Side-chain swaps in a nanobody against a small ubiquitin-related modifier

The target was the small ubiquitin-related modifier from Erythranthe guttata.

Target sequence: MSTSGEEENQKPIAQPGYVNIKVNSQDGKQVFFRINRNTPLKKLMCAYRAKESLDNSIVFLFNGGRIRETHTPDKLEMKDGDEIDAMSNQIGGATSTDHA

Starting nanobody, numbered sequentially along the chain: EVQLVESGGGLVRAGGSLRLSCAASLRNLDSDDYDMGWFRQDPGKEREFVAAISLGSGYTSYPDSVKGRFTISKDNARNAVYLQMNNLKPEDTAVYYCAVFEAVYPPSGRNDYWGQGTQVTVSS

The predicted pose of the binder on its target:
């Protein structure tokens, strides 16, 4: 099951400027990333889409707010272990101004 | 695949300066996807992060132990980074390793690419 032979085990080396982020999919899968606090989150979103074979219809939420591609972990004040939700456009793109 | 060539280490008196250089062959790698930096290690001690610079954005980061004394910079034309070390102290004595690592790192936990290290010795 866990067959990685690396002894690192994500043990924290004092690396100011990086955070570990967990991306949750709607089906319950999680993908973990380590990202420089000043790297645009576009890089993470692109890496996630590529890894999961997804297209641009997916939106990413942090604390319920939509992440813009130019946001950085530092600008959003992300901390180690924070989570991003990857949602279908149906959640992030749906309008609530319908006349019903 | 990635080759790292380090230079600039040596012996210096406390209070002195050294400049480390690291040239990288980034063949088949998009520089926007990688950071470069330095780590250091004394015998019998844990590896310590020293400095990093994003090859895409140019953003730099340092731990408190070297802030204000060390400056990392890059030369995109040469695919090289430099570490200017000023006001060196005996506790800066270590083997300094250049590294190239992913800016957005999947949870594989693997080191990316490392140089062989260059010795820096700061005498009293």

All structures and binding outcomes here were computed, and none was measured in an assay.

The first design, D35E/R110->W, was made on the starting nanobody, which served as the template. Binder D35, in CDR1, hydrogen-bonded to target Y18 and N36, while R110 in CDR3 had no lasting contact. The variant was predicted to be the weaker binder, and it could not be placed reliably on the target. The longer glutamate may have overshot the aspartate's partners, though the bulky tryptophan could also have been responsible.

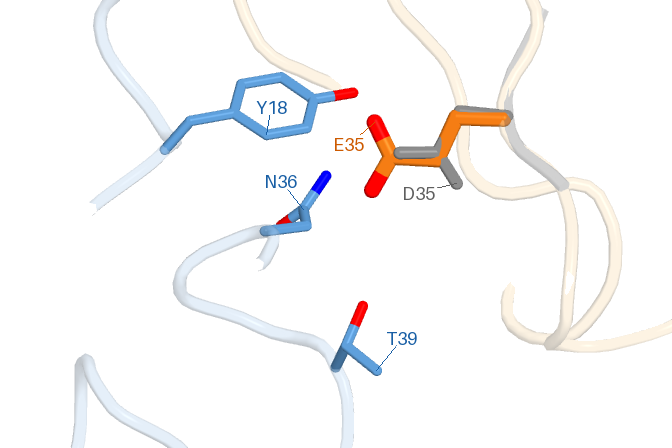
D35->E near target Y18, N36 and T39, with the variant overlaid on the earlier pose, the old side chain gray, the new one orange and target residues blue. In every panel, a dashed line is a polar contact in that particular model; the text counts only contacts that most of the models share.

S108->G/G109->E changed adjacent CDR3 residues, neither of which held on to the target. Predicted binding went up, and this became the template. The new residues made no steady contact either, but the pose shifted. Binder D32 now lay against target K43, the backbone of binder E102 hydrogen-bonded to target Y18, and binder F101 moved from Y18 to target Q15. Relocating the flexible glycine may have let the loop settle differently.

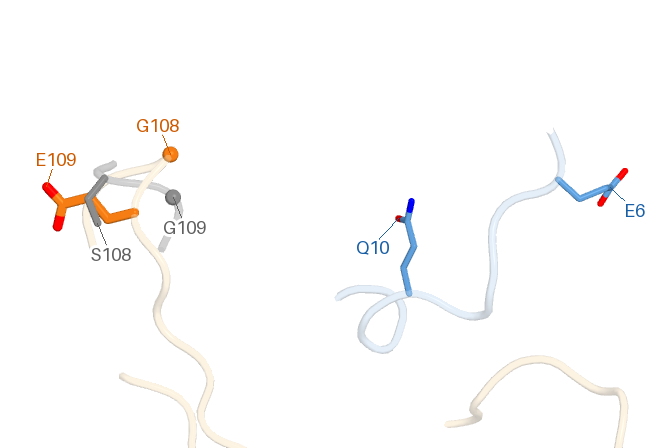
S108->G/G109->E with target E6 and Q10.

Next came V104->L/N111->Y, also in CDR3. Binder V104 sat between strand and helix, against target F33, I35, K43 and L44, whereas N111 only grazed target Y18. The modelled interaction was weakened, and no dependable pose emerged. Leucine may have been too long for a pocket that suited valine, but the tyrosine was not tested separately.

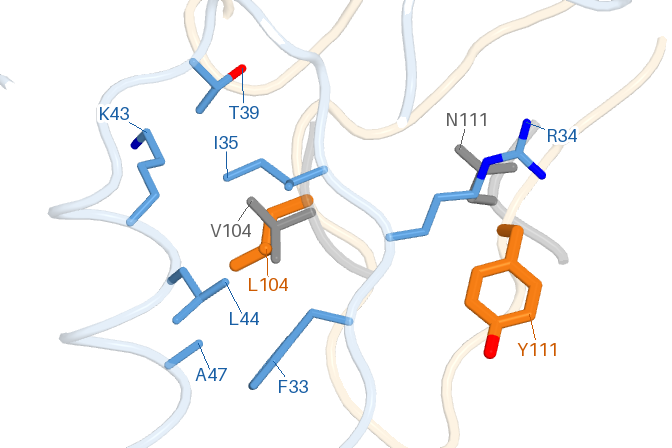
V104->L/N111->Y with target F33, R34, I35, T39, K43, L44 and A47.

Y105->D replaced a CDR3 tyrosine that rested on target Y18 and R34 and hydrogen-bonded to R34, both backbone to backbone and through a further bond. In the prediction, the swap seemed to hurt. Aspartate kept the backbone bond and the packing on R34 and formed a salt bridge with it, but no longer reached Y18. The pose shifted, bringing binder F39 onto target Q15 and taking binder D32 off target K43. Apparently the charge pair did not make up for the rest of the rearrangement.

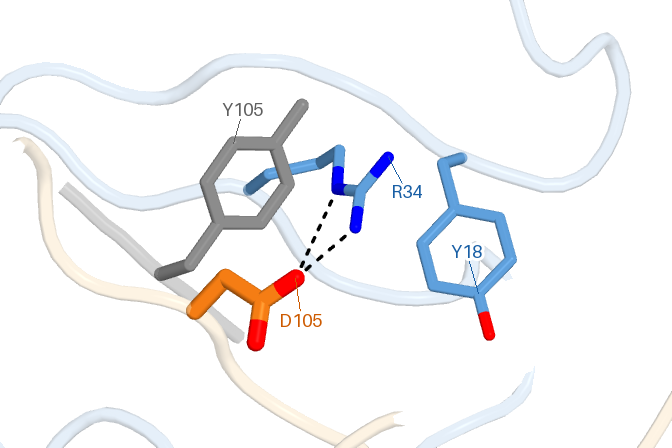
Y105->D with target Y18 and R34.

Y105->F took only the hydroxyl from that same tyrosine beside target Y18 and R34. Against the template, this was probably the weaker binder in the modelling. The ring packed as before and the backbone bond survived, but the additional hydrogen bond to R34 disappeared. A wholly nonpolar side chain may be a poor neighbor for that arginine.

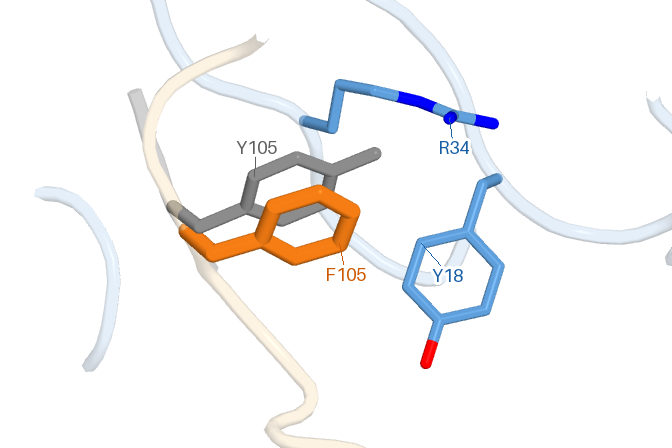
Y105->F with target Y18 and R34.

E102->F altered a CDR3 residue whose backbone hydrogen-bonded to target Y18. Predicted binding fell sharply, and the nanobody had no convincing placement. A backbone bond does not itself require glutamate, so the contacts left this unexplained. The large ring may have disturbed the loop's shape.

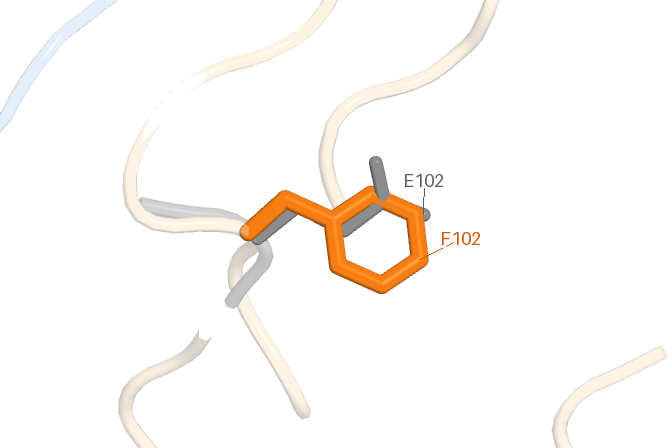
E102->F, with no target residue near enough to be drawn.

D32->L/Y105->K combined a swap in CDR1, where D32 lay against target K43, with another at the tyrosine beside target Y18 and R34. The computed interaction was weakened, and the pose was left uncertain. Removing an acid near the target's lysine and putting a base near its arginine could each have been unfavorable.

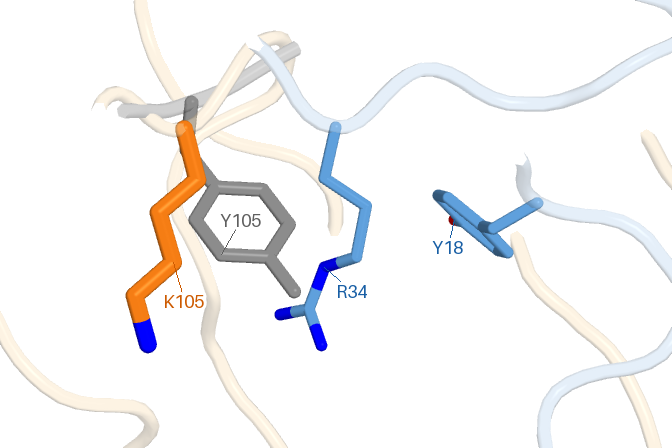
Y105->K with target Y18 and R34.

Y59->F removed the hydroxyl from a CDR2 tyrosine resting on target N38. The swap seemed to do essentially nothing to predicted binding, and it was not kept. Phenylalanine lay on N38 too, suggesting that the ring supplied what mattered in this pose.

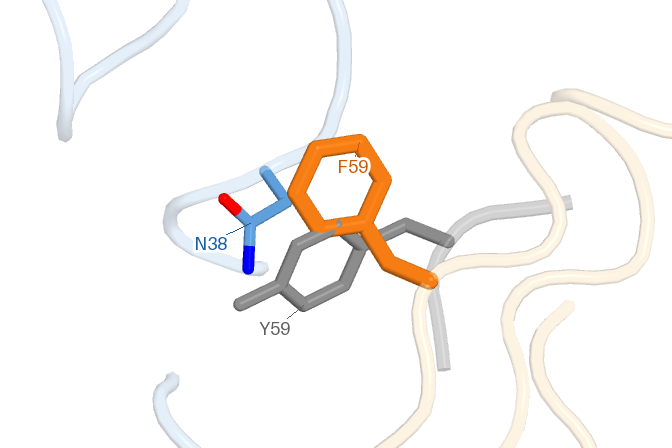
Y59->F with target N38.

Y105->Q put a flexible amide in place of the ring on target Y18 and R34. The variant was predicted to be the stronger binder and became the template. Glutamine kept both packing partners and the backbone bond. Binder F39 gained target I13, and binder P107 traded target F33 for V31 and K51. Like phenylalanine, glutamine lacked the additional bond to R34, so that bond was evidently dispensable. A slim, neutral, polar side chain may have fitted beside the arginine while letting the loop adjust.

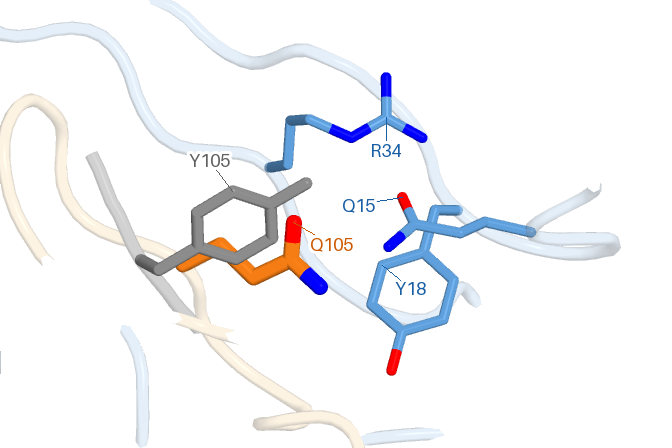
Y105->Q with target Q15, Y18 and R34.

P107->I changed the CDR3 proline that now touched target V31, F32 and K51. Predicted binding rose, and the swap was carried forward. Isoleucine packed on target N20, F32 and F33 and made a backbone hydrogen bond with F32. Proline has no amide hydrogen to donate, so replacing it plausibly extended the loop's pairing with the target strand. The pose also shifted: binder F101 returned from target Q15 to Y18, binder E102 and Q105 let go of Y18, and binder Y59 reached target N36.

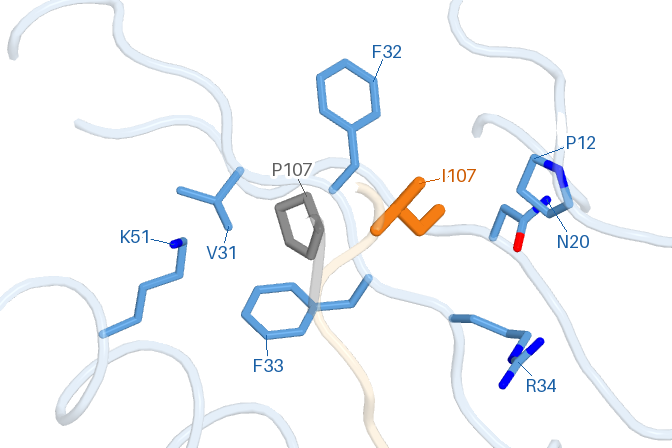
P107->I with target P12, N20, V31, F32, F33, R34 and K51.

In G108->S/R110->Y, the binder's glycine had no regular partner and its arginine only brushed target K11. The modelled interaction was preserved at about the same level, and the template stayed as it was. Serine skimmed target K51, tyrosine skimmed target P12, I13 and R34, and the backbone of binder D32 bonded to target K43. The new residues' contacts were probably too glancing in this pose to matter.

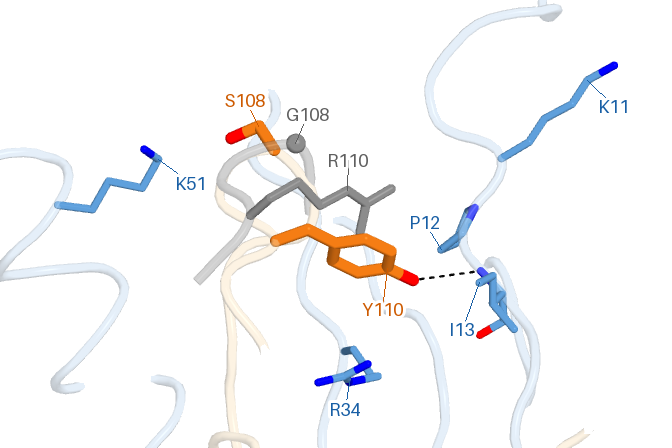
G108->S/R110->Y with target K11, P12, I13, R34 and K51.

D112->Q neutralized a CDR3 aspartate that had no consistent contact. It seemed to make little difference to predicted binding and was not retained. Glutamine packed on target P12 and hydrogen-bonded to the backbone of target I13. Binder F101 moved back to target Q15 as E102 and Q105 regained target Y18, while binder Y59 lost target N36 and binder I107 lost target N20. The gains and losses may have cancelled.

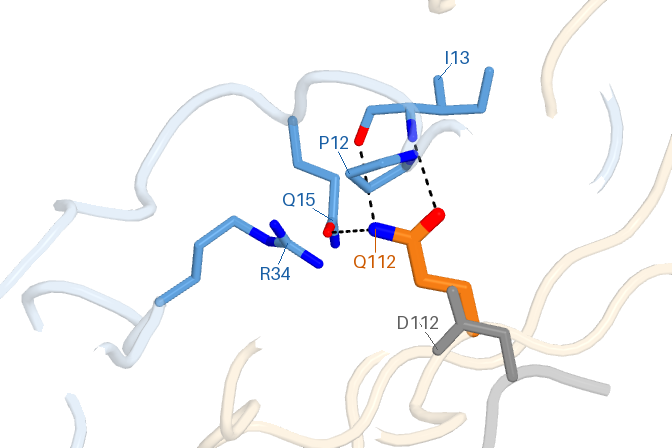
D112->Q with target P12, I13, Q15 and R34.

A103->V/D112->Y paired another swap of that unengaged aspartate with one at the CDR3 alanine whose backbone bonded to target N36. This was probably the stronger binder, by the prediction, and it became the template. Valine kept the backbone bond and added packing on target N36 and T39, while tyrosine hydrogen-bonded to target Q15. Binder S54 gained a bond to N36 and binder Q105 settled on target Y18 and R34, although binder P106 left target K51 and I107 left N20. Both larger side chains plausibly filled unused space, and neither could be credited alone.

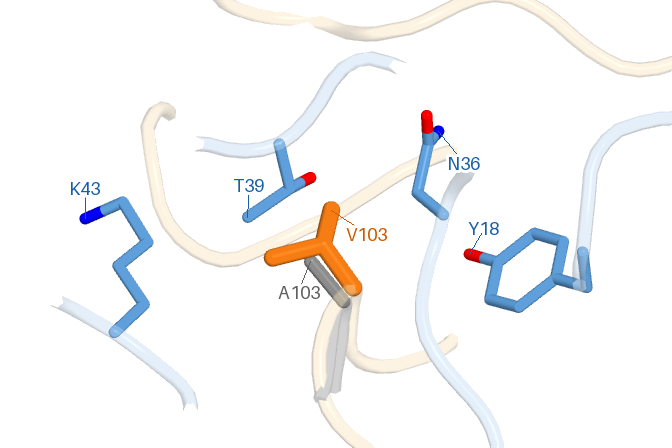
A103->V with target Y18, N36, T39 and K43.

D35->I/Y59->H replaced the binder aspartate that bonded to target Y18 and N36 and the tyrosine that now both packed on and bonded to target N38. Predicted binding dropped steeply. Isoleucine still touched Y18 and N36 but could not hydrogen-bond to them, and histidine fell away from N38. Binder F39 and F49 lost target Q15 and binder S54 lost N36, although binder Q105 gained a bond to Q15. Grease was probably a poor substitute at this polar site, but the two swaps were not separated.

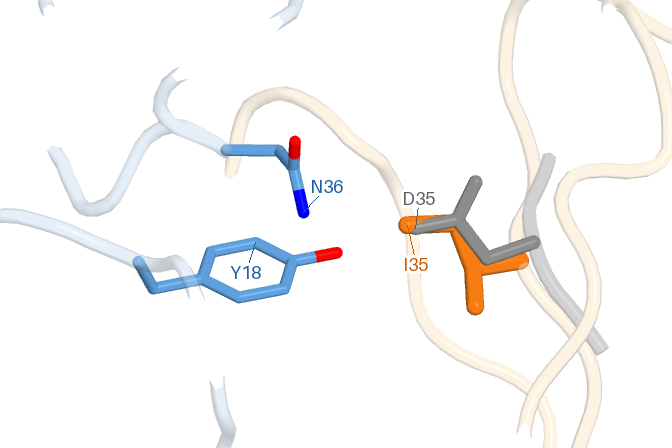
D35->I with target Y18 and N36.

V103->W/Q105->V changed two binder residues paired with the target strand. V103 bonded to the backbone of target N36 and packed on N36 and T39, while Q105 lay on target Y18 and R34 and hydrogen-bonded to R34. The computed interaction was greatly weakened, with no trustworthy pose. Tryptophan may have been too large to allow the backbones to meet, and valine offered nothing polar to the arginine.

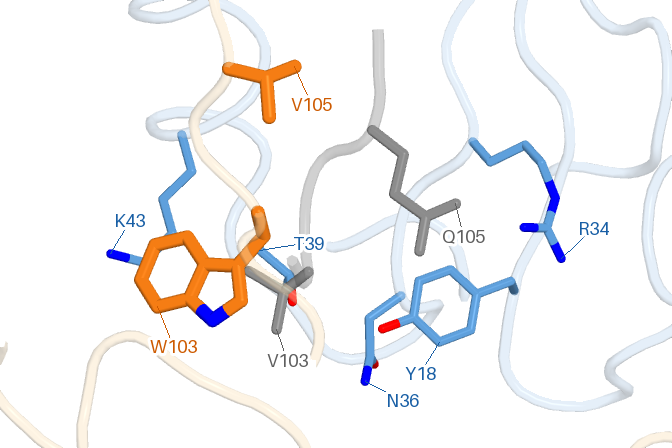
V103->W/Q105->V overlaid on the earlier pose, with target Y18, R34, N36, T39 and K43.

Q105->E/I107->L changed that same glutamine beside target Y18 and R34, along with the isoleucine lying on target F32, F33 and R34. The pair seemed to leave predicted binding about level and was not adopted. Both backbone bonds remained. Glutamate exchanged its packing for a salt bridge with R34, and leucine added target N20. Binder D35 and A52 packed on Y18 and binder P106 on target K51, while binder W114 lost target I13. Similar-sized residues were apparently tolerated, and again a salt bridge came with no net gain.

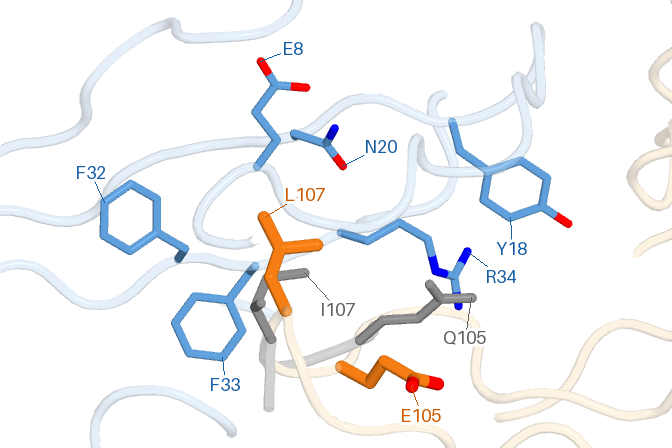
Q105->E/I107->L with target E8, Y18, N20, F32, F33 and R34.

Y112->L removed the binder tyrosine that hydrogen-bonded to target Q15. Compared with the template, it was predicted to be the weaker binder. Leucine packed on target I13 but could not make that bond, and binder F39 also lost Q15. Tyrosine's combination of ring and polar tip probably suited this target loop better than a purely hydrophobic side chain.

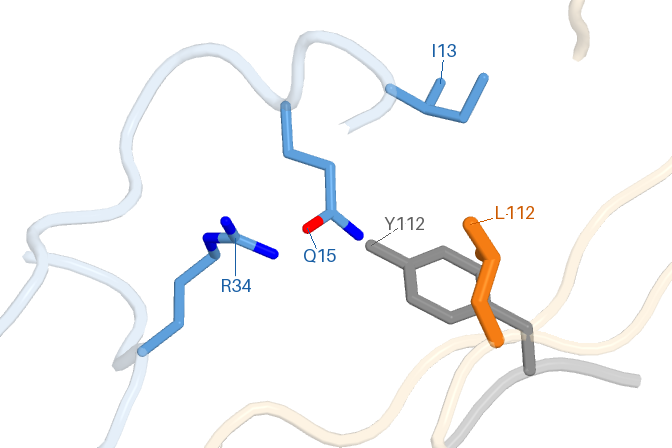
Y112->L with target I13, Q15 and R34.

G108->S/R110->Y was then repeated on the current template, where the glycine grazed target E8 and the arginine had no stable partner. Predicted binding went up, and both swaps were kept. The serine's backbone bonded to target N9, while tyrosine paired backbone to backbone with target Q10 and packed on target P12 and R34. Binder D35 packed on target Y18, R47 on target I13 and P106 on target K51, as binder Q105 gave up its packing on Y18 and R34. Since the same pair had been neutral before, the intervening A103->V/D112->Y likely prepared CDR3 to engage the target's N-terminal loop.

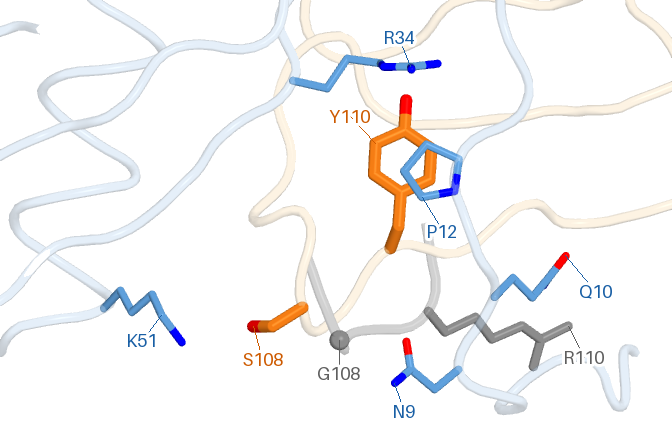
G108->S/R110->Y with target N9, Q10, P12, R34 and K51, the previous binder overlaid on the new pose.

That design was the best overall, predicted to bind far better than the start and with a confidently modelled interface. It carried A103->V/Y105->Q/P107->I/G109->E/R110->Y/D112->Y, position 108 having returned to serine.

Final sequence: EVQLVESGGGLVRAGGSLRLSCAASLRNLDSDDYDMGWFRQDPGKEREFVAAISLGSGYTSYPDSVKGRFTISKDNARNAVYLQMNNLKPEDTAVYYCAVFEVVQPISEYNYYWGQGTQVTVSS

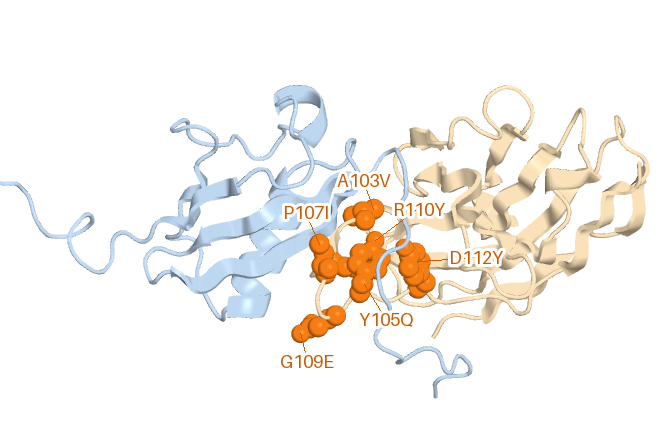
The whole final complex, with the target pale blue, the binder pale orange and side chains differing from the start as orange spheres.

The predictions favored a CDR3 that paired with the target's strand, through the backbones of binder 103, 105 and 107 to target N36, R34 and F32. Along that stretch they favored valine at 103, neutral polar glutamine at 105 and an aliphatic residue in place of proline at 107. Binder V104 filled the pocket formed by target F33, I35, K43 and L44. Beyond it, tyrosines at binder 110 and 112 engaged the target's loop from Q10 to Q15, helped by binder S108, N111 and framework residues F39, R47, F49 and W114.

Around this core, the favored design kept a short acid at binder 35 for target Y18 and N36, and a tyrosine or phenylalanine ring at 59 for target N38. Binder D33 and E109 formed salt bridges with target K43 and K51.

The predictions disfavored phenylalanine at binder 102, aspartate or phenylalanine at 105, and leucine at 112. Replacing binder D35 or V104, or introducing H59, W103, K105 or V105, also went with weaker predicted binding, though only in paired swaps. Salt bridges to target R34 brought no predicted gain, whereas the favored changes mostly came with added backbone bonds and closer packing.